# Fitting a nanobody to the helices and loops of a VapC toxin

A protein surface that mixes greasy side chains, charges and exposed backbone asks several things of a binder at once. The hydrophobic parts need covering, while any polar group cut off from water needs a new partner. The target here, a VapC family toxin from a type II toxin-antitoxin system in Oscillatoriales, offered such a surface to a nanobody. All structures and changes in binding below came from a computer model that judged predicted interfaces, and none was measured.

Target sequence: MQALLDTNAFLFWTTNDLKLSSAARNLISNRQNEIFFSIVSAWEIVIKAQISKLSLPDSPEIYIPSRVSYYGFTPLEITMKDVLQIWHLETHHNDPFDRLLIAQAIVNNLPIITADSKFYLYDVTVIW

Starting nanobody: QVQLVESGGGVVQPGRSLRLSCAASGSTSSIKASGWYRQAPGKQRELVASIFTADGETNYADSVKGRFTISRDNSKNTMYLQMNSLKPEDTAVYYCYAVGRDEDSPYPGVYKRYWGQGTQVTVSS

Computed backbone of the complex, before any changes:
Amino acid sequence: MQALLDTNAFLFWTTNDLKLSSAARNLISNRQNEIFFSIVSAWEIVIKAQISKLSLPDSPEIYIPSRVSYYGFTPLEITMKDVLQIWHLETHHNDPFDRLLIAQAIVNNLPIITADSKFYLYDVTVIW
Amino acid sequence: QVQLVESGGGVVQPGRSLRLSCAASGSTSSIKASGWYRQAPGKQRELVASIFTADGETNYADSVKGRFTISRDNSKNTMYLQMNSLKPEDTAVYYCYAVGRDEDSPYPGVYKRYWGQGTQVTVSS
Repeated sequence: MQALLDTNAFLFWTTNDLKLSSAARNLISNRQNEIFFSIVSAWEIVIKAQISKLSLPDSPEIYIPSRVSYYGFTPLEITMKDVLQIWHLETHHNDPFDRLLIAQAIVNNLPIITADSKFYLYDVTVIW
Repeated sequence: QVQLVESGGGVVQPGRSLRLSCAASGSTSSIKASGWYRQAPGKQRELVASIFTADGETNYADSVKGRFTISRDNSKNTMYLQMNSLKPEDTAVYYCYAVGRDEDSPYPGVYKRYWGQGTQVTVSS
């Protein structure tokens, strides 16, 4: 099974946080599954660390590549098609990182691993 | 699986009201969200209204705010869309949807959208 992590799901997994659902944990831990990590989430993490809204044990330039590599996550690049897909999204919330993640999920036909109930408002499969 | 059946569509004059119903059956206890989309000829489907199961929070498209109201009757597993002050621009096929567990998935916690067949609403003088 292929799935896309949202930013918080990545952070919950890499910090072994109990807020990660058992369904999400079981999916991510199964080595038969391909788990994508979006460059959008990397960007969000960098911004939050720079403005001191996120504390990490290392700088983001060490933390992100090391965890992506260690857990075998597949980086998902941002494409023009992903960005232009945002134009077709309903206006349910204003978070630009979430909107681009949703656009990527739609374009790549990927379920998204997220605890955010607002994702149910979009035409995407949700895992939690 | 979740099955959805719409009813209540029809032809009405501008300024009148209609109430759409969406009856849910099957795995209804798994429903996390439900709502209505509409599709006019030659246009893409657009969200009209939605309601979350957990807290009852609702969302509306700007074009219908103040005129349409979404509600639920849990005893009947039925969702409603009250459409007041109807305009010709509201003419469309209205589809109900629900987000419920994907019972074909071997993984627990996978949710997908289920769709009804659609009901025609026509607003004309």

Numbering runs sequentially along each chain and follows no antibody scheme. Mutations are always in the nanobody, and the residues they touch are the toxin's. Each variant was built on, and compared with, the best design so far, called the parent.

## CDR3 and its neighbours along the toxin's C-terminal stretch

The first variant combined Ala33→Phe in CDR1 with Tyr111→Phe and Arg113→Glu in CDR3. Ala33 and Tyr111 had rested on the toxin's Tyr120, and Tyr111 also made a backbone-to-backbone hydrogen bond with Val126. Arg113 hydrogen-bonded to the backbone of Tyr120, Leu121 and Tyr122, and lay against Tyr122 and Asp123.

Computed binding fell sharply, and the model could not place the variant reliably. Glutamate cannot donate hydrogen bonds as arginine does and might repel Asp123, though the other mutations may have contributed.

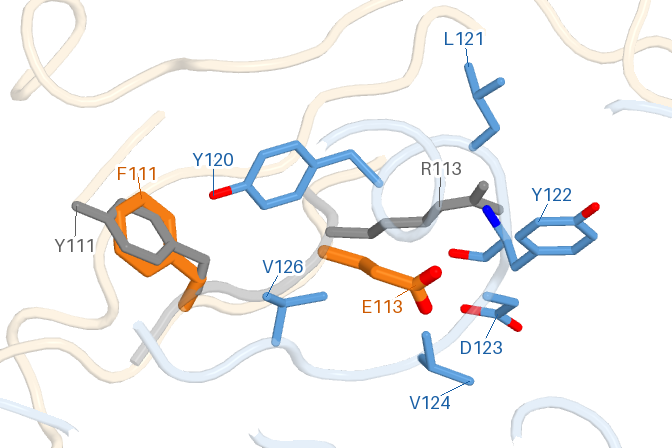
Tyr111→Phe and Arg113→Glu laid onto the parent's pose near the toxin's Tyr120 to Val124 and Val126, with old side chains gray, new ones orange and target residues blue. The close-ups each come from a single predicted structure, whose polar contacts are dashed; the text counts only contacts that most of the models share.

Next came Lys32→Ile, Asn59→Met and Gly109→Ile. Lys32 had leaned on Tyr120, Asn59 in CDR2 grazed Leu121, and Gly109 paired its backbone with that of Trp128. The variant ranked far lower, with no dependable pose. Glycine allows backbone angles that isoleucine resists, so the pairing may have become harder to form.

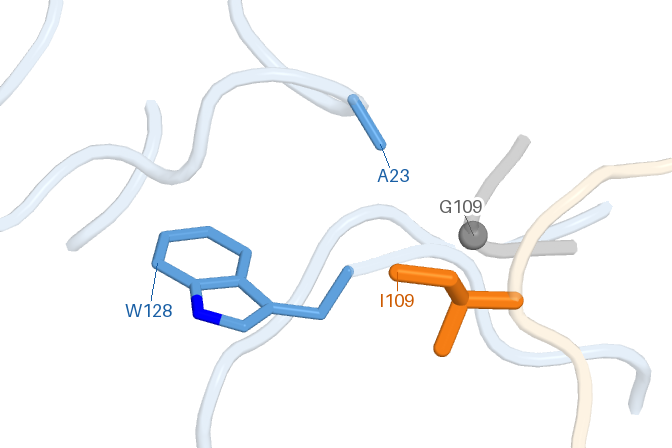
Gly109→Ile beside the toxin's Ala23 and Trp128.

Gly109→Val, Tyr111→Phe and Arg113→Leu changed all three CDR3 residues that hydrogen-bonded to the toxin's backbone. This was predicted to impair binding severely, and the binding geometry was uncertain. Leucine's side chain offers no hydrogen bonds, and valine may have constrained the loop.

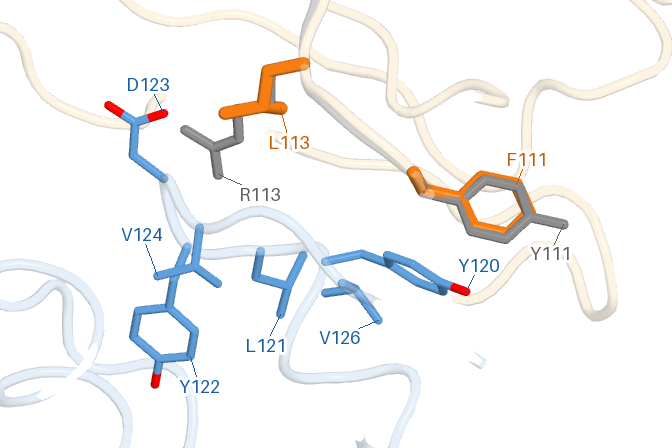
Arg113→Leu and Tyr111→Phe laid onto the parent's pose, near the toxin's Tyr120 to Val124 and Val126.

Another variant carried Ser50→Phe, Tyr107→Ser and Gly109→Tyr. Ser50 had only brushed Leu121, whereas Tyr107 covered Met1 and Leu27 and hydrogen-bonded to Asn33, two places along from Gly109's link to Trp128. It came out far behind in the prediction and had no trustworthy pose. Plausibly, it removed a useful ring while adding two where there was little room.

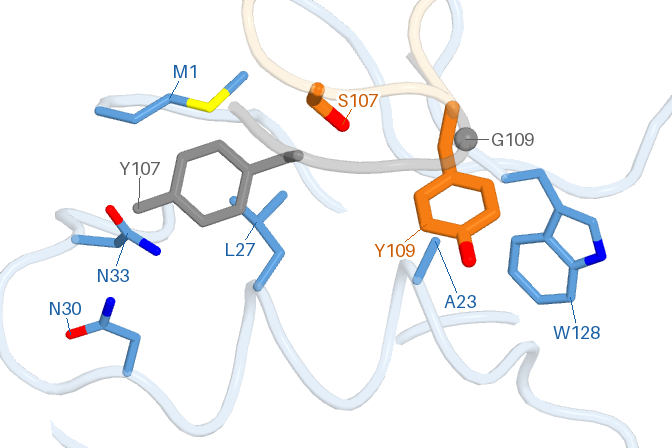
Gly109→Tyr and Tyr107→Ser near the toxin's Met1, Leu27, Asn33 and Trp128.

## The patch around the toxin's Met1

Asn59→Val, at the fringe of Leu121, was tried with Tyr107→Leu and Val110→Asp. Tyr107 and Val110 had shared Met1, with the tyrosine also reaching Leu27 and Asn33 and the valine Ile127. Computed binding dropped steeply, leaving the pose unresolved. Burying aspartate between hydrophobic side chains would be costly, and leucine could not replace the hydrogen bond to Asn33.

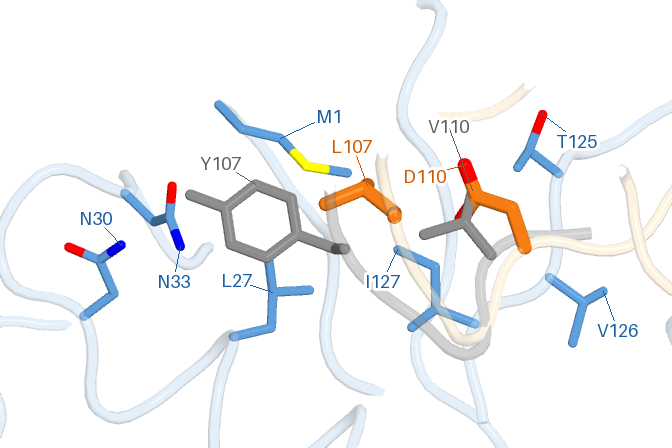
Tyr107→Leu and Val110→Asp near the toxin's Met1, Leu27, Asn33 and Ile127.

Tyr107→Phe and Val110→Ala altered the same pair on Met1, alongside Pro108→Arg at a proline that just reached Ala23. The variant ranked much lower and could not be positioned with confidence. Losing the tyrosine hydroxyl and shrinking the valine may both have loosened this patch, but the arginine's share is unknown.

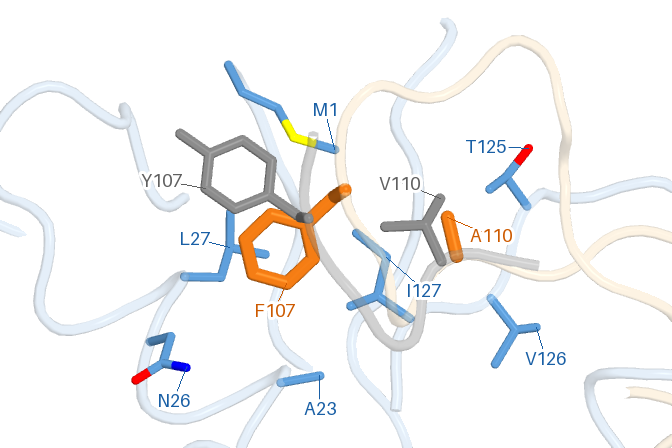
Tyr107→Phe and Val110→Ala near the toxin's Met1, Leu27 and Ile127.

Lys32→Arg, Pro108→Ser and Gly109→Asn replaced residues that touched Tyr120, Ala23 (lightly) and the Trp128 backbone, respectively. They were predicted to impair binding, again without a settled pose. Asparagine can adopt some of glycine's unusual backbone angles, which might explain why the loss was smaller than with the other replacements at 109.

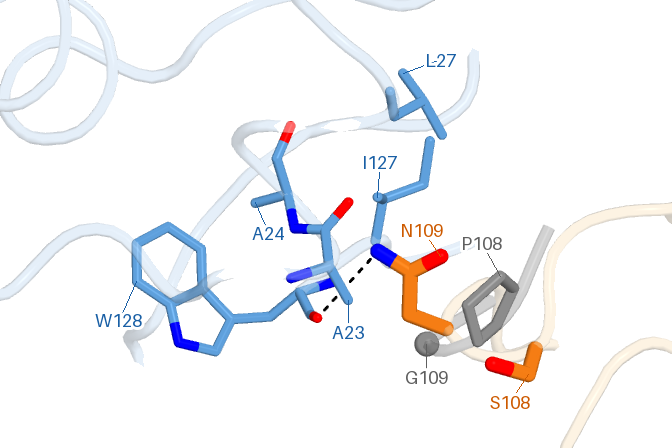
Gly109→Asn and Pro108→Ser near the toxin's Ala23, Leu27 and Trp128.

Lys32→Phe, Asn59→Val and Val110→Met followed, at positions facing Tyr120, the edge of Leu121, and Met1 with Ile127. Computed binding went far down, and no reliable arrangement emerged. All three new side chains were hydrophobic, so adding greasy surface was evidently not enough. Without contacts to inspect, the cause stayed open.

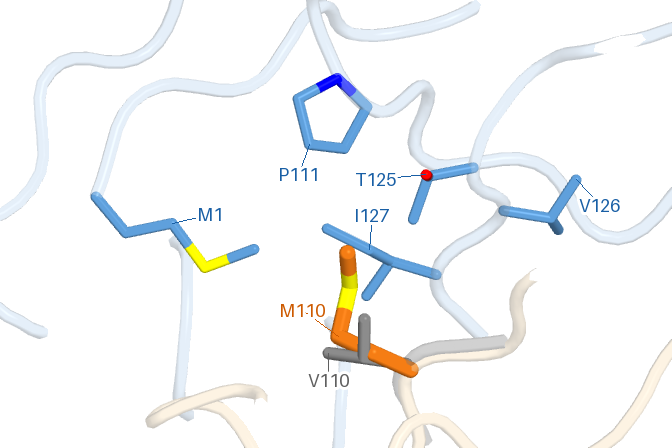
Val110→Met laid onto the parent's pose, near the toxin's Met1, Val126 and Ile127.

## Around the toxin's Tyr120 and Leu121

Tyr111→Phe was paired with Arg113→Lys, changing a ring that lay on Tyr120 and the arginine that bonded to three backbone positions. The variant ranked lower. Phe111 kept both the Tyr120 contact and the backbone bond to Val126. Lys113 bonded to Tyr120 and Tyr122 but lost the Leu121 bond and the packing on Tyr122 and Asp123. The nanobody's framework residue Tyr37 also lost its hydrogen bond to Glu90. Positive charge alone probably could not replace arginine's broad, flat guanidinium group.

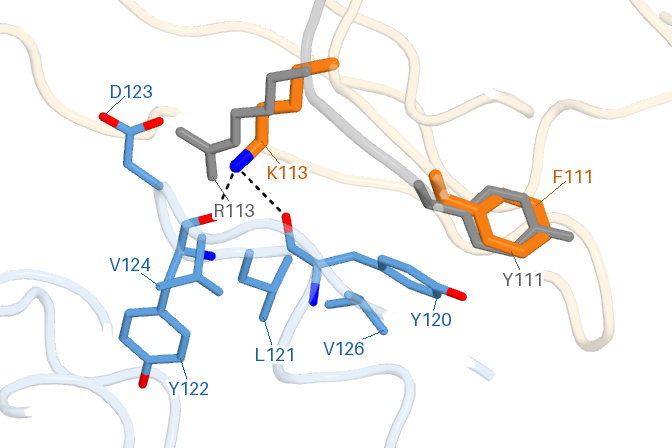
Arg113→Lys and Tyr111→Phe beside the toxin's Tyr120 to Val124 and Val126.

The next variant joined Ala33→Leu and Tyr111→Phe, both at residues on Tyr120, with Val110→Ile at the contact with Met1 and Ile127. It was predicted to improve binding and became the parent.

Leu33 now reached Leu121 as well as Tyr120, while Ile110 and Phe111 kept their predecessors' partners. Fuller hydrophobic coverage was the likely benefit, though no mutation could be credited alone. It came despite losses elsewhere: Tyr37's bond to the Leu121 backbone, Leu47's contact with His92 and Arg113's packing on Tyr122.

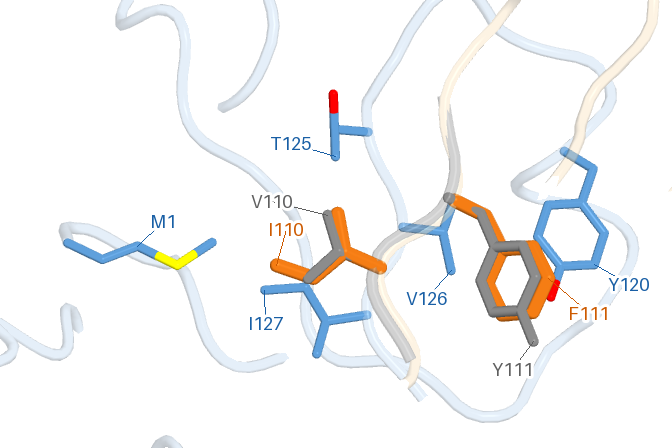
Tyr111→Phe and Val110→Ile near the toxin's Met1, Tyr120, Val126 and Ile127.

On this parent came Lys32→Leu, Leu33→Ile and Phe52→Tyr. Lys32 had touched Tyr120, Leu33 spanned Tyr120 and Leu121, and Phe52 in CDR2 sat on Ser117 and Leu121. The variant fell far behind in the prediction, with no credible pose. Isoleucine's earlier branch or tyrosine's hydroxyl may have fitted poorly, and this was also another variant without Lys32.

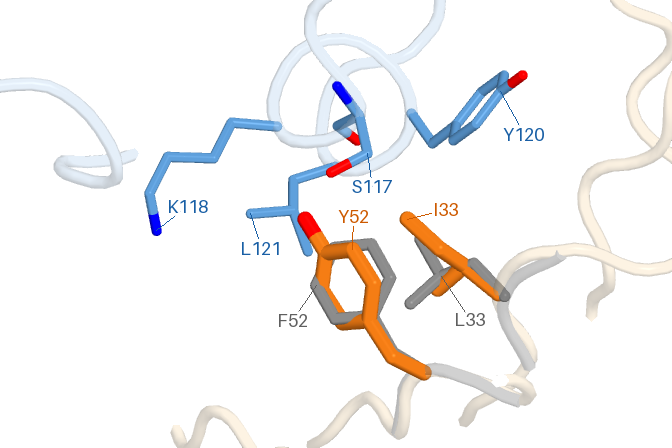
Phe52→Tyr and Leu33→Ile laid onto the parent's pose, near the toxin's Ser117, Tyr120 and Leu121.

Asn59→Leu, Tyr107→Asn and Arg113→His were tested together. In the parent, Asn59 skimmed His92 and Leu121, Tyr107 held Met1, Leu27 and Asn33, and Arg113 bonded to the Leu121 backbone and lay on Asp123. Computed binding went down.

Leu59 settled on Leu121, His113 bonded to the backbone of Tyr120 and Tyr122, and the nanobody's Leu47 gained contacts with Glu90 and His92. However, Asn107 only grazed Ala23 and Leu27, and Tyr37 lost its bond to Glu90. These losses probably outweighed the gains.

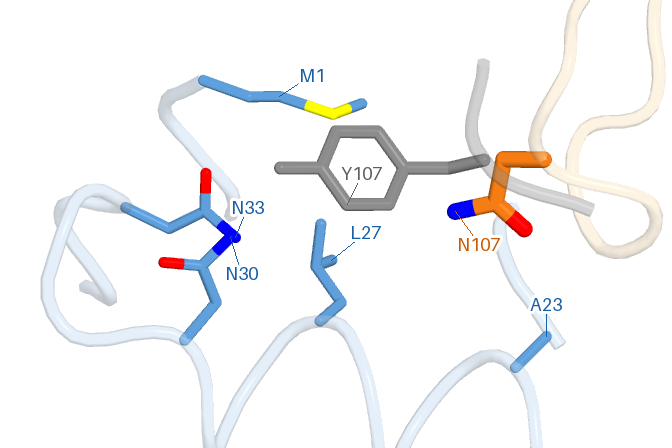
Tyr107→Asn near the toxin's Met1, Leu27 and Asn33.

Leu33→Val, Phe111→Tyr and Arg113→Lys altered both a contact spanning Tyr120 and Leu121 and a ring on Tyr120, as well as the arginine on Leu121 and Asp123. The variant ranked lower. Tyr111 made the same contacts as phenylalanine, but Val33 fell short of Leu121 and Lys113 bonded only to the Tyr122 backbone. Tyr37's bond to Glu90 vanished again. The shorter reach at 33 and the loss of arginine were the likelier causes.

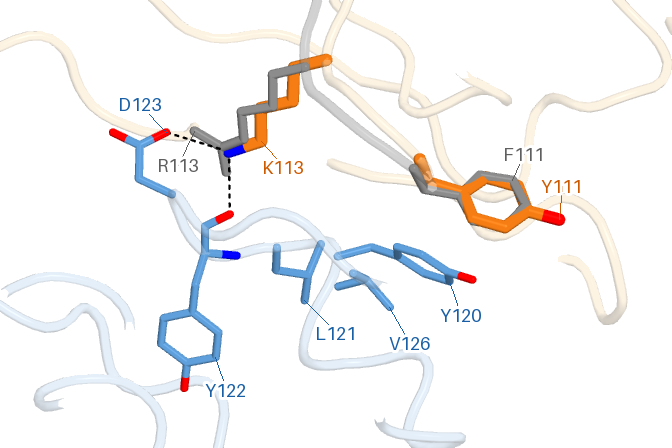
Phe111→Tyr and Arg113→Lys beside the toxin's Tyr120 to Asp123 and Val126.

## The CDR3 turn near the toxin's Ala23

Asp104→Glu and Pro108→Gly changed a residue with no lasting target contact and one that merely brushed Ala23. The pair came out ahead in the prediction and was carried forward. Neither new residue touched the toxin consistently, so contacts did not explain the gain. Glycine may have let the loop relax between Tyr107 and Gly109.

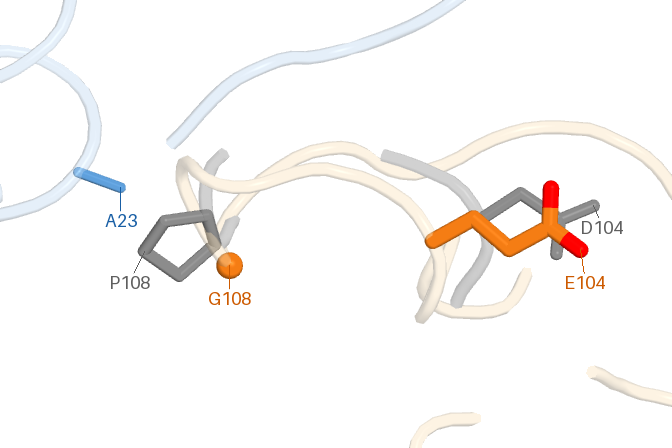
Pro108→Gly and Asp104→Glu, with the toxin's Ala23.

Then came Ile31→Met, away from any steady contact, with Tyr107→Glu and Arg113→Lys. Tyr107 by now lay on Met1, Asn26 and Leu27 and bonded to Asn30 and Asn33. Arg113 bonded to the Leu121 backbone and packed against Tyr122 and Asp123. The combination was predicted to impair binding.

Met31 made no steady contact, Glu107 barely reached Ala23, and Lys113 bonded only to the Tyr122 backbone. Asn59 gained packing on Leu121, but Tyr37 lost its Glu90 bond once more. A charged glutamate was probably a poor cover for Met1 and Leu27.

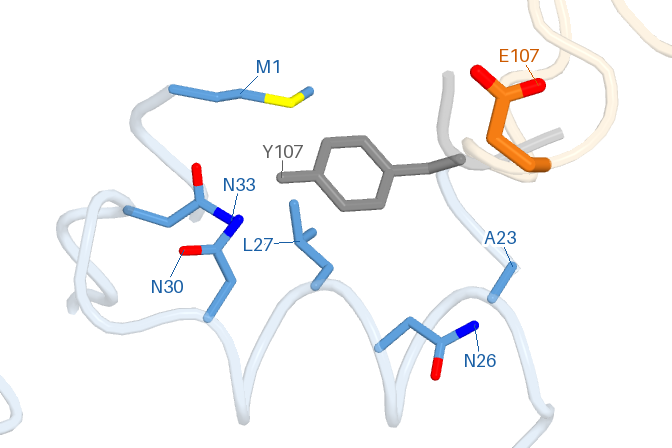
Tyr107→Glu near the toxin's Met1, Ala23, Leu27, Asn30 and Asn33.

## CDR1, CDR2 and the rim of the interface

Ser34→Met and Thr53→Val replaced two residues that had no regular contact with the toxin. Computed binding was essentially unchanged, and the parent stayed. Neither new side chain engaged the target. Elsewhere, Leu47 gained packing on Glu90, Asn59 on Leu121, and Arg113 a bond to the Tyr122 backbone, while Tyr107 left Asn26.

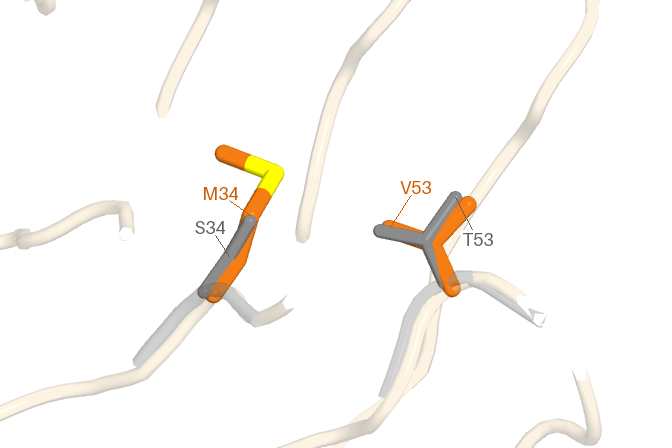
Ser34→Met and Thr53→Val, with no target residue close enough to be drawn.

The same two mutations were then combined with Thr28→Ile, at another position without steady target contact. This variant ranked higher and became the parent, with all three mutations. Since the pair alone had been neutral, Ile28 appeared to make the difference, at least in their company.

None of the three engaged the toxin, so the effect was presumably indirect, perhaps through the shape of CDR1. Phe111 gained packing on Val126 and Arg113 a bond to the Tyr120 backbone, while Tyr107 lost its contacts with Asn26 and Asn30.

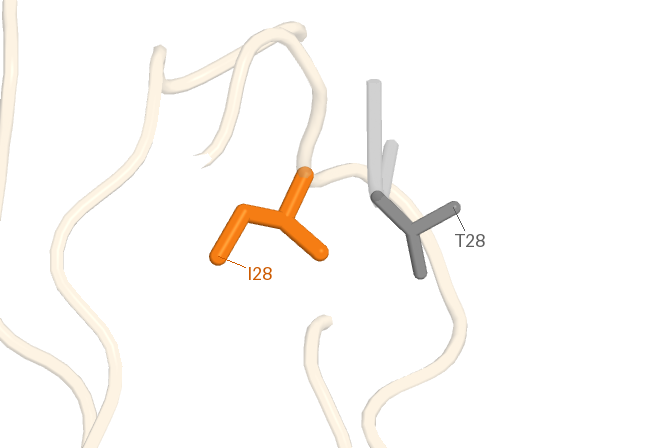
Thr28→Ile, with the parent laid onto the new pose and no target residue close enough to be drawn.

Phe52→Trp and Tyr107→Ser changed the ring on Ser117 and Leu121 and the ring on Met1, Leu27 and Asn33. Computed binding went down. Trp52 kept the old contacts and added Tyr120, and the nanobody's Trp115 gained a hydrogen bond to Asp123. But Ser107 held nothing, Ile110 slipped off Ile127, and Phe111 lost its packing on Val126. Removing the tyrosine probably loosened CDR3, which left the merit of tryptophan undecided.

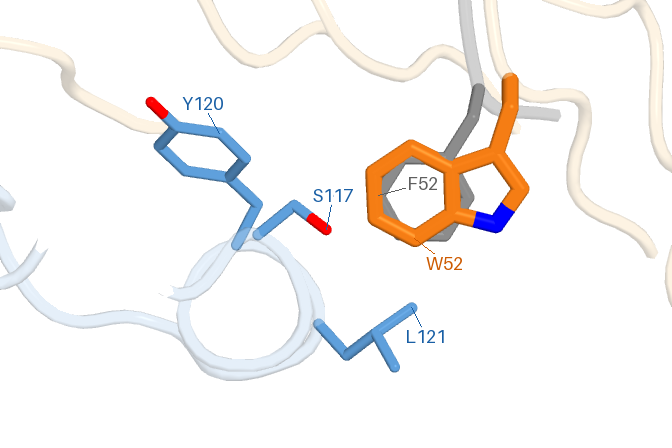
Phe52→Trp beside the toxin's Ser117, Tyr120 and Leu121.

## What the toxin's surface asks of a binder

The best design carried Thr28→Ile, Ala33→Leu, Ser34→Met, Thr53→Val, Asp104→Glu, Pro108→Gly, Val110→Ile and Tyr111→Phe. It ranked far above the starting nanobody, and its predicted interface was confident.

Final nanobody: QVQLVESGGGVVQPGRSLRLSCAASGSISSIKLMGWYRQAPGKQRELVASIFVADGETNYADSVKGRFTISRDNSKNTMYLQMNSLKPEDTAVYYCYAVGRDEESPYGGIFKRYWGQGTQVTVSS

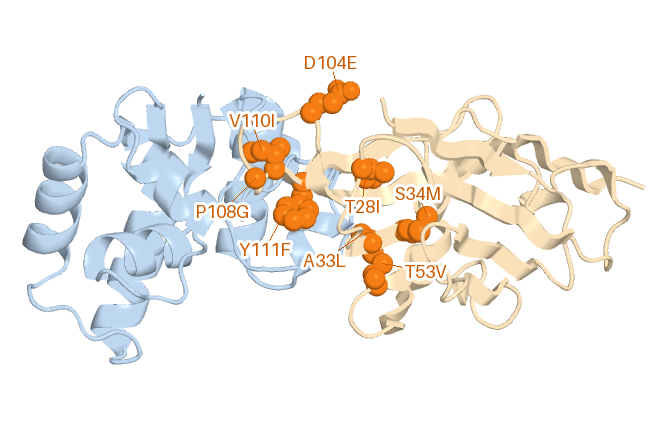
The whole final complex, with the toxin pale blue, the nanobody pale orange and side chains that differ from the start as orange spheres.

The predictions favor close hydrophobic coverage of the toxin's Tyr120 and Leu121, supplied by the nanobody's Leu33, Phe52, Val99 and Phe111, with Lys32 alongside. Along the toxin's C-terminal stretch, they favor backbone pairing from Gly109 and Phe111, a branched aliphatic side chain at 110 against Met1 and Ile127, and arginine at 113 to bond with the backbone near Leu121. Tyrosine suits 107, where it covers Met1 and Leu27 and bonds to Asn33, and framework Tyr37 supplies a partner for Glu90.

The predictions argue against replacing Lys32, Tyr107, Gly109 or Arg113, even conservatively, and against putting a charge at 110. Every variant that did so ranked lower, although each carried other mutations too. With those contacts kept, the model favors modestly larger hydrophobic side chains at 33 and 110, and leaves room for gains at loop positions that hardly touch the toxin.